Substitutions in a minibinder against an OmpA-like domain-containing protein

The target was an OmpA-like domain-containing protein from unclassified Ignavibacteriota.

Target sequence: MNKLQNIRILSFITLLFMLGLMSCKSQKGNYIHVMPHVNYEFSFEKAETVELSPRLTEFLDYVVVEMQNNKDYYLMITGHSDNTADSETNLKRAIGRANNVAEYVKKKGISADRLKIFNKGASEPIASQNDENSLALNRRVEIKMTF

Starting binder sequence: SAEELERALLEAFEAGDERLAAELIREFIRRGLASRGFNFVFGRGSKSVRKRAFQLVQREYRKAFREAERQ

Co-folded model of the target and the binder:
Amino acid sequence: MNKLQNIRILSFITLLFMLGLMSCKSQKGNYIHVMPHVNYEFSFEKAETVELSPRLTEFLDYVVVEMQNNKDYYLMITGHSDNTADSETNLKRAIGRANNVAEYVKKKGISADRLKIFNKGASEPIASQNDENSLALNRRVEIKMTF
Amino acid sequence: SAEELERALLEAFEAGDERLAAELIREFIRRGLASRGFNFVFGRGSKSVRKRAFQLVQREYRKAFREAERQ
């Protein structure tokens, strides 16, 4: 599925929501779209760093326990990069971060079918990229537990 | 303000006031700012605060989600 199809699908879902075509009982199937999820974000020190920090592995240990106690949870993992390299390199860095998170929790016993992995490369910055502090904020992984 | 809620939440965890921490987390959830509340506390708290912040945020978020399903 390409970017244009994804944009059209998201726009259609948003329109249906605004028109109220999703009845009150179908809200369960759409809660992921309406309820804000807690979005956990962890930064990486350098542009090329994909190794998990101790703070991130501490967090993932908590996530593993929570997912073991709640079998209906999924883990959504989104990799991001700064913009300091070409597009292909930025994509490799971003997916490397997300994959390392996925491998960590799988090694701890979380089934692969409970993980959803996304690669955004440099396409979704959360800070300007005019200085090192801002670049560091964009070098990140986003983690959501959904159900 | 959200900045006032962030500081109050950290203080509640540091004081061991779980009831107040839960109320503040519910307010963050109602505002759509649960990520902000968690990230502030997790970035600044001791290890025991970080663990408790994760547990309580997940508990309150799941409660809010189940309540939304009933509507």

All structures and binding outcomes here were computed, and none was measured.

The first mutant changed Tyr61 to Leu and Phe65 to Lys in the binder's fourth helix. Tyr61 had rested against target Pro36, His37, Val38 and Phe147, and Phe65 against target Met35 and Phe147. The mutant was predicted to bind more avidly and became the parent, the design on which further substitutions were made. The binder shifted, with Leu61 keeping the Pro36–Val38 loop and Lys65 adding a hydrogen bond to the backbone of target Phe147. That bond may have helped, though neither substitution was tested alone.

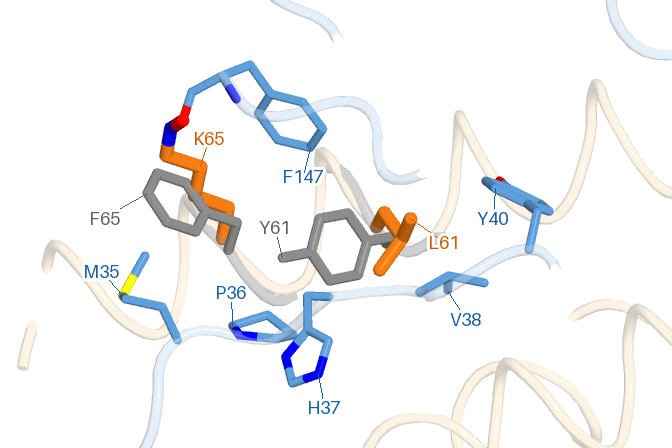
Tyr61 to Leu and Phe65 to Lys near target Met35, Pro36 and Phe147, with old side chains gray, new ones orange and target residues blue. In every panel, a dashed line is a polar contact in that particular model; the description keeps to bonds found in a majority of the models.

The next mutant combined Glu4 to Ala, Ala34 to Ser and Arg50 to Met. Glu4 had no lasting contact, Ala34 grazed target Val38, and Arg50 formed a salt bridge with target Glu58. Predicted affinity came out far lower. Ser34 hydrogen-bonded to target Asn39 while binder Ser35 lost its bond there, and Met50 could pack against Glu58 but not pair with its charge. Either loss could have contributed.

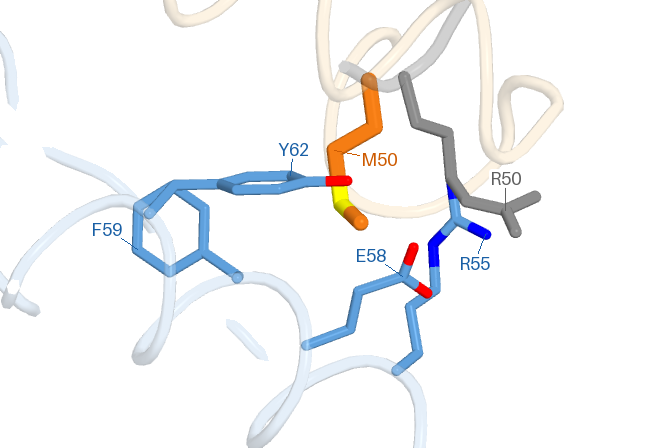
Arg50 to Met beside target Arg55, Glu58, Phe59 and Tyr62.

Phe42 to Tyr, Arg62 to Met and Lys65 to Glu followed. Binder Phe42 had sat among target Phe42, Arg55, Phe59 and Tyr62; Arg62 had bonded to target Glu66 and Tyr73, and Lys65 to the Phe147 backbone. The prediction flagged a loss of affinity. Tyr42 added hydrogen bonds to target Glu58 and Phe59, but Met62 and Glu65 gave up their predecessors' polar contacts, perhaps outweighing any gain.

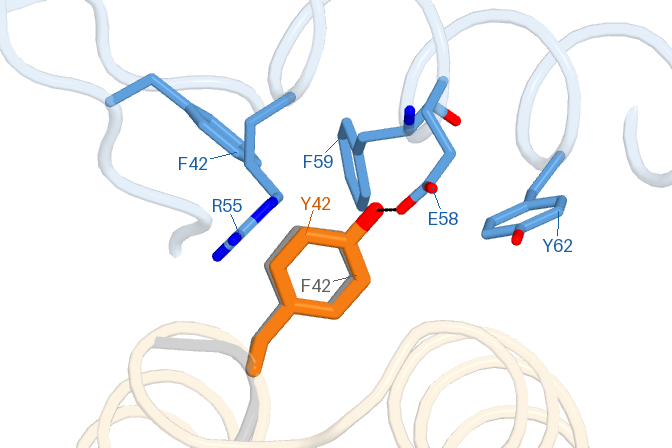
Phe42 to Tyr among target Phe42, Arg55, Glu58, Phe59 and Tyr62.

Phe42 to Leu revisited that aromatic cluster, together with Ala64 to Ser at a residue touching target Pro36. The pair weakened predicted affinity. Leu42 kept a backbone hydrogen bond to target Arg55 but lost the packing, and Ser64 only brushed Pro36. Leucine probably lacked the reach of a ring, although the serine may have shared the cost.

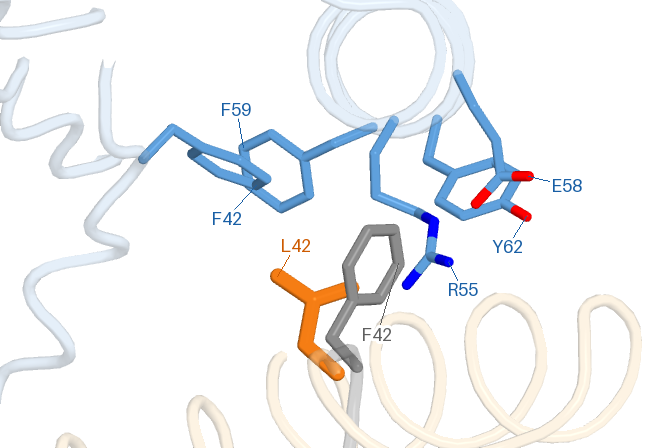
Phe42 to Leu near target Phe42, Arg55, Phe59 and Tyr62.

Phe54 to Met altered a fourth-helix residue nestled against target Phe59, Tyr62, Val63, Glu66 and Met145. Swapping in methionine was expected to make a much weaker binder, and the parent stayed. Met54 reached target Tyr40 but no longer touched Val63 or Glu66. A flexible, narrow chain apparently filled this largely hydrophobic pocket less well than a flat ring.

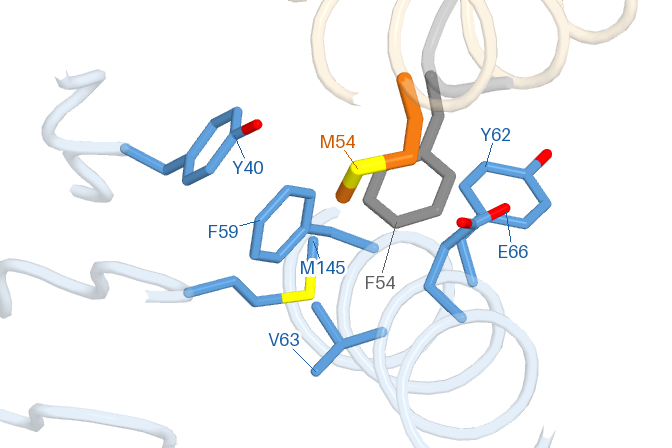
Phe54 to Met among target Tyr40, Phe59, Tyr62, Val63, Glu66 and Met145.

Phe28 to Leu lay in the second helix, where the phenylalanine had no persistent target contact. The computed verdict was favorable, and this mutant became the parent. Leu28 made no such contact either, but binder Phe54 now also touched target Tyr40. The benefit was presumably indirect, perhaps through how the binder's helices settled together.

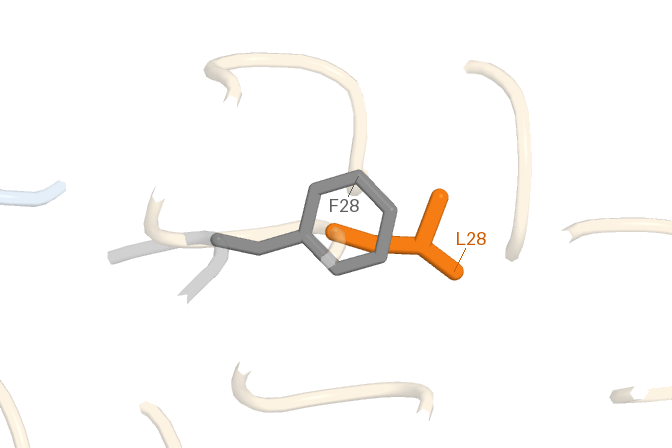
Phe28 to Leu, with no target residue close enough to be drawn.

Ala34 to Arg and Phe54 to Ile replaced a small contact with target Val38 and the ring in the hydrophobic pocket. This mutant was predicted to bind far less avidly. Arg34 found a salt bridge with target Glu142, but the binder moved and Ile54 retained only target Phe59 and Tyr62. An underfilled pocket would fit the methionine result, though the arginine could also have interfered.

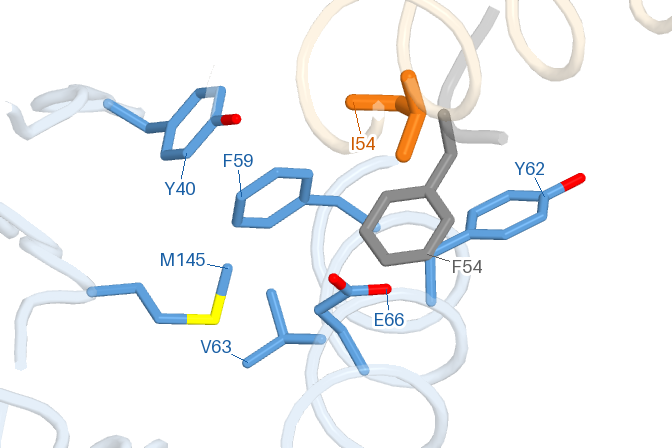
Phe54 to Ile near target Tyr40, Phe59, Tyr62 and Met145.

Glu6 to Phe, Asn39 to Lys and Gly43 to Ser came next. Glu6 had no regular target contact, binder Asn39 hydrogen-bonded to the backbone of target Glu41, and Gly43 skimmed target Arg55. The models suggested higher affinity, and all three were carried into the new parent. Phe6 made no lasting contact, Lys39 lightly touched target Glu41, Ser43 and Leu137, and binder Ser43 still skimmed Arg55. These contacts did not explain the gain.

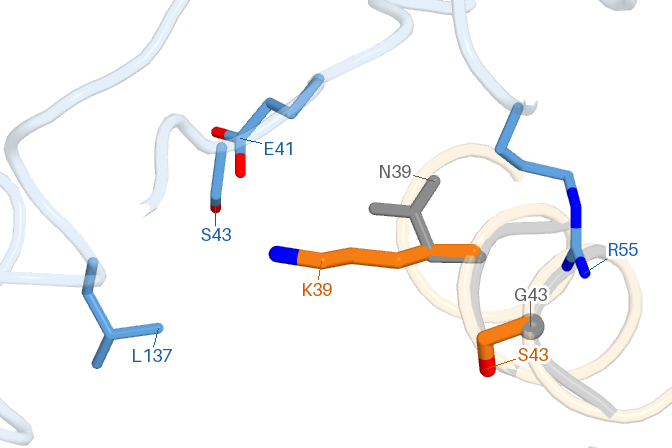
Asn39 to Lys and Gly43 to Ser near target Glu41, Ser43, Arg55 and Leu137.

Phe54 to Ser returned to the pocket between target Tyr40, Phe59, Tyr62 and Met145. The calculation signaled a large affinity loss. No reliable bound arrangement emerged, probably because a small polar side chain left the hydrophobic surface uncovered.

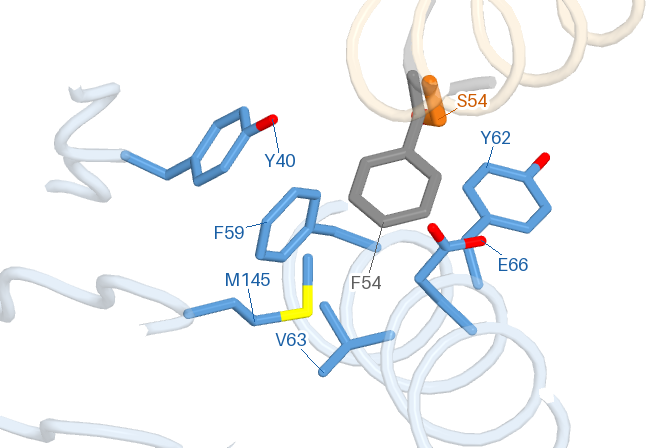
Phe54 to Ser, laid onto the parent's pose, among target Tyr40, Phe59, Tyr62 and Met145.

Leu5 to Ala and Phe38 to Met changed a first-helix contact with target Leu19 and a third-helix contact with target Tyr40 and Phe59. Together they lowered modelled affinity. Ala5 lost Leu19, Met38 exchanged Phe59 for target Val38, and in the shifted complex binder Phe42 lost much of its packing. The Phe38 ring may have helped seat its helix, but the effect of Ala5 could not be separated.

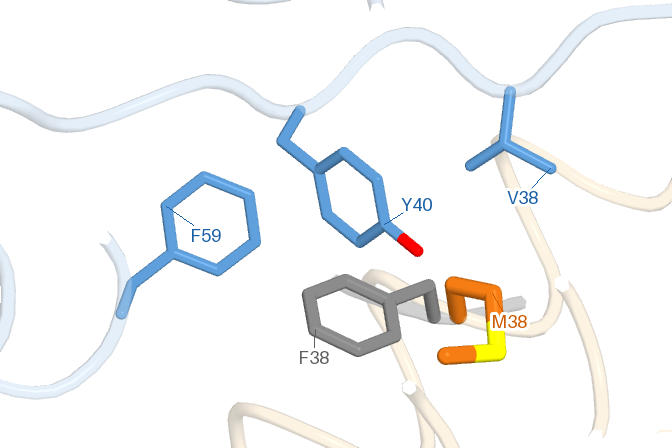
Phe38 to Met beside target Val38, Tyr40 and Phe59.

Ser35 to Tyr, Arg50 to Glu and Arg62 to Val replaced residues bonded to the target's Asn39 backbone, Glu58 and Glu66, respectively. The swaps were predicted to leave a much weaker binder. The complex could not be modelled with confidence. Tyrosine may have crowded the backbone, and Glu50 would have faced a like charge.

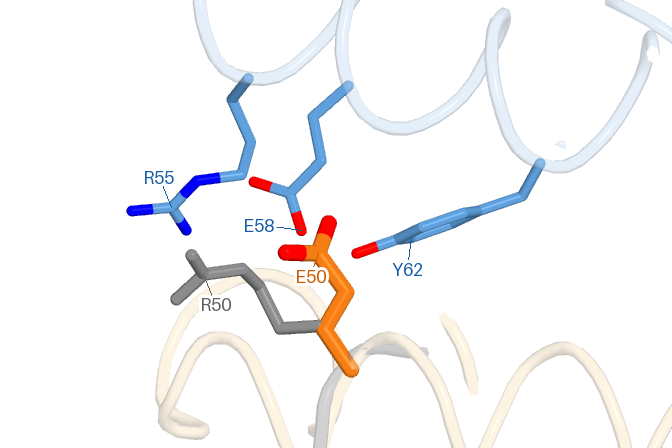
Arg50 to Glu, laid onto the parent's pose, near target Arg55, Glu58 and Tyr62.

Ser35 to Asp and Arg50 to Pro revisited the links to target Asn39 and Glu58, alongside Val57 to Ala at a contact with target Val38. The computed verdict was strongly unfavorable. Again there was no dependable pose. Proline could have distorted the fourth helix, and alanine offered less hydrophobic surface, but no single cause was isolated.

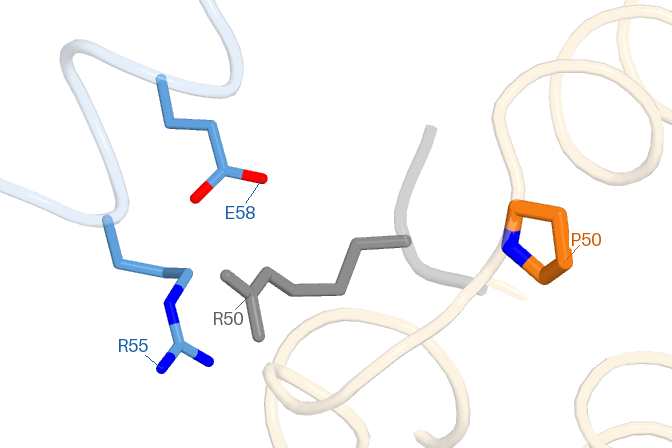
Arg50 to Pro, laid onto the parent's pose, near target Arg55 and Glu58.

Arg31 to Gly was paired with Glu67 to Lys. Arg31 had touched target Leu19 and hydrogen-bonded to its backbone, while Glu67 had no stable contact. The mutant was expected to bind about as well as the parent, which was kept. The binder shifted and neither new residue held the target, suggesting that the Arg31 bond was dispensable.

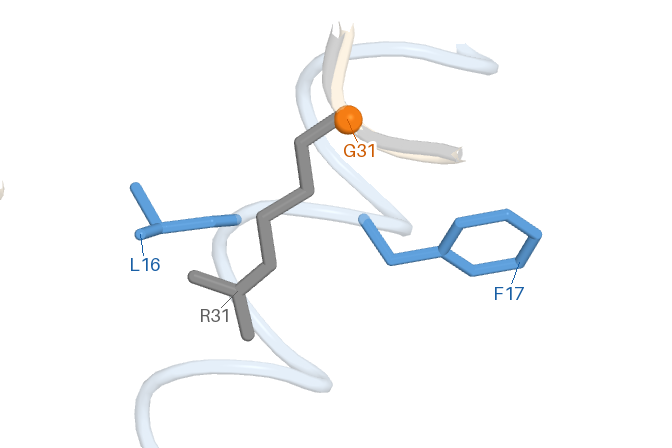
Arg31 to Gly near target Leu16 and Phe17.

Ala64 to Gln and Lys65 to Met changed residues lying against target Pro36, with Lys65 also touching target Phe147. Predicted affinity fell sharply. No trustworthy complex was obtained. Glutamine may have been too bulky beside the proline, or the loss of charge at position 65 may have mattered.

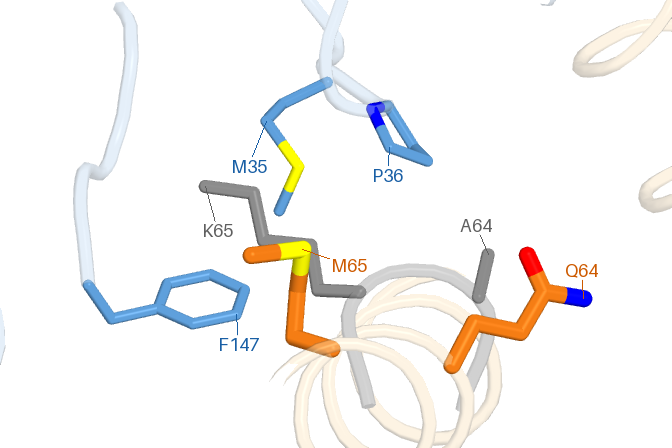
Ala64 to Gln and Lys65 to Met, laid onto the parent's pose, near target Met35, Pro36 and Phe147.

Leu56 to Ala accompanied Gln58 to Met. Leu56 had no consistent contact, whereas Gln58 hydrogen-bonded to target Tyr40 and touched Glu66 and Met145. The prediction indicated little change in affinity, so neither was adopted. Met58 packed against those same residues and target Phe147, so a similarly shaped chain apparently compensated for the missing hydrogen bond.

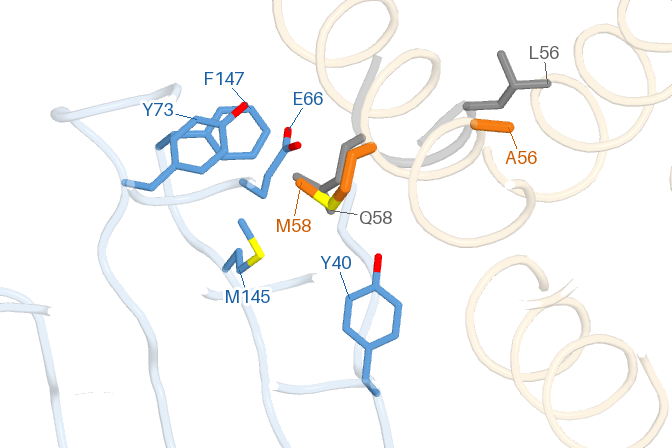
Gln58 to Met and Leu56 to Ala, with target Tyr40, Glu66, Met145 and Phe147.

Lys65 to Arg kept the positive charge beside target Pro36 and Phe147. It left computed affinity about as it was, and lysine stayed. Arg65 hydrogen-bonded to the backbones of both and reached target Met35, while binder Gln58 lost target Met145. Extra bonds at an edge probably exposed to water may have been worth little.

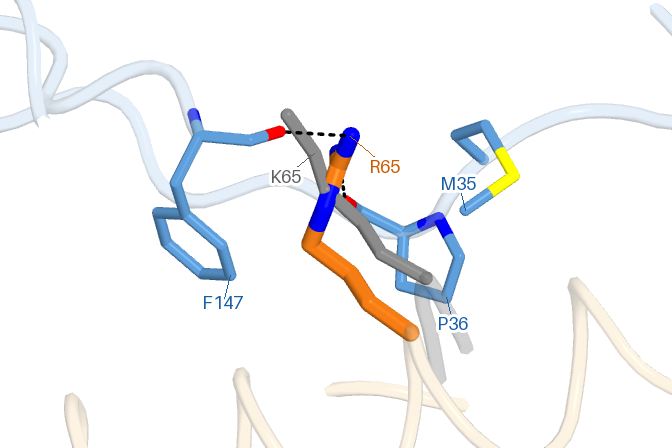
Lys65 to Arg beside target Met35, Pro36 and Phe147.

Glu4 to Asp, Ser35 to Val and Phe38 to Met altered a glancing contact with target Leu15, the bond to target Asn39, and the packing on target Tyr40 and Phe59. The result was predicted to be a far weaker binder. Its placement was too uncertain to read contacts. Met38 had appeared in a milder loss earlier, casting suspicion on Val35, which lacked serine's hydroxyl.

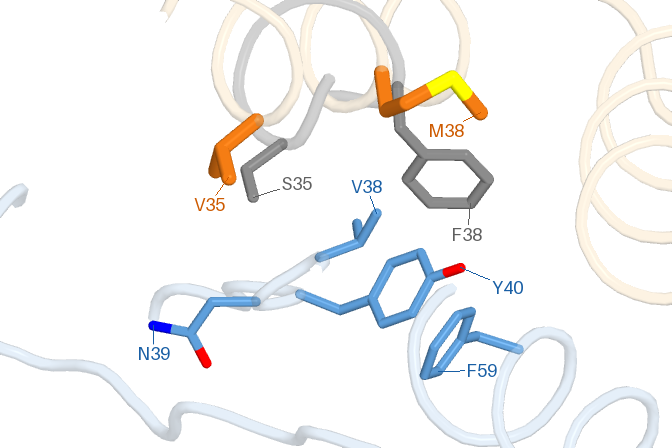
Ser35 to Val and Phe38 to Met, laid onto the parent's pose, near target Val38, Asn39, Tyr40 and Phe59.

Gln58 to Phe put a ring where glutamine had bonded to target Tyr40. The modelled effect on binding was strongly unfavorable. Phe58 touched target Val38, Tyr73, Met145 and Phe147, but binder Phe54 lost target Tyr40, Val57 lost target Val38, and Arg62 traded target Glu66 for Asp72. Since methionine had been tolerated, rigid bulk disturbing the neighbors was a likelier cause than the lost bond.

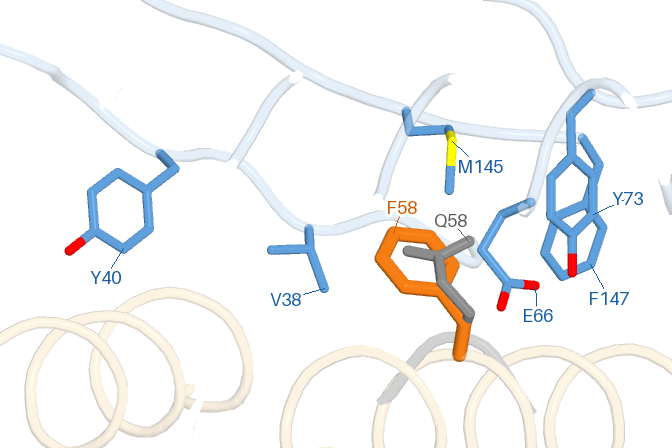
Gln58 to Phe among target Val38, Tyr40, Tyr73, Met145 and Phe147.

Arg62 to His replaced a residue that bonded to target Glu66 and Tyr73 and touched Phe147. The mutant was predicted to bind about as avidly as the parent and was not adopted. His62 kept only Phe147, implying that the salt bridge contributed little and probably did not by itself explain the earlier losses involving this position.

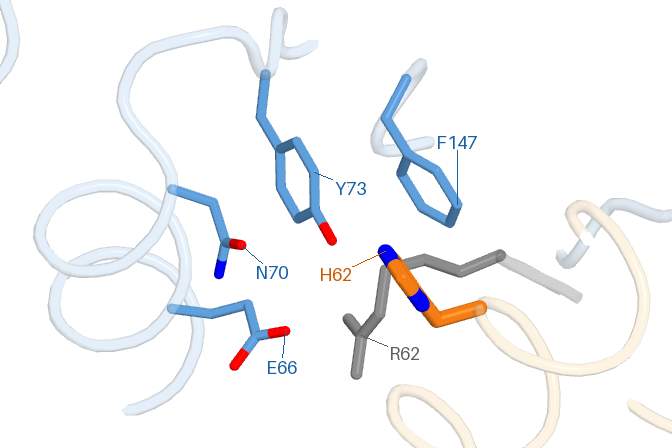
Arg62 to His near target Glu66, Asn70, Tyr73 and Phe147.

The best design overall was therefore that parent, carrying Glu6 to Phe, Phe28 to Leu, Asn39 to Lys, Gly43 to Ser, Tyr61 to Leu and Phe65 to Lys. It was predicted to bind far better than the starting design, with a confidently modelled interface.

Final binder sequence: SAEELFRALLEAFEAGDERLAAELIRELIRRGLASRGFKFVFSRGSKSVRKRAFQLVQRELRKAKREAERQ

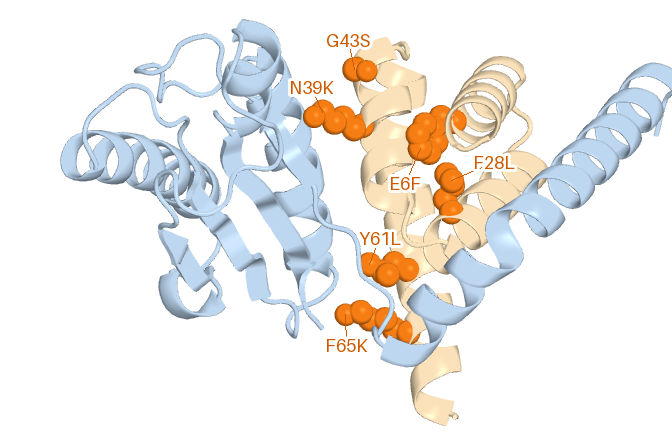
The final complex, with the target pale blue, the binder pale orange and side chains that differ from the start shown as orange spheres.

Against this target, the predictions favored aromatic packing on the surface around target Tyr40, Phe59 and Tyr62. Binder Phe54 had the clearest support, since smaller or more flexible replacements fared far worse. Mutants with several substitutions also argued for keeping binder Phe38 and Phe42, the small hydroxyl of Ser35 at the target's Asn39 backbone, and the positive Arg50 opposite target Glu58.

Along the fourth helix, the models favored a slender Gln or Met at binder position 58, and Leu61, a small Ala64 and Lys or Arg at 65 against the target's Pro36 loop and Phe147. The polar bonds of binder Arg31 and Arg62 appeared optional. The predictions argued against shrinking the central rings, placing a ring at position 58, and probably removing the charge at 50. Added contacts alone did not ensure better predicted binding, and one gain came from a residue with no lasting target contact.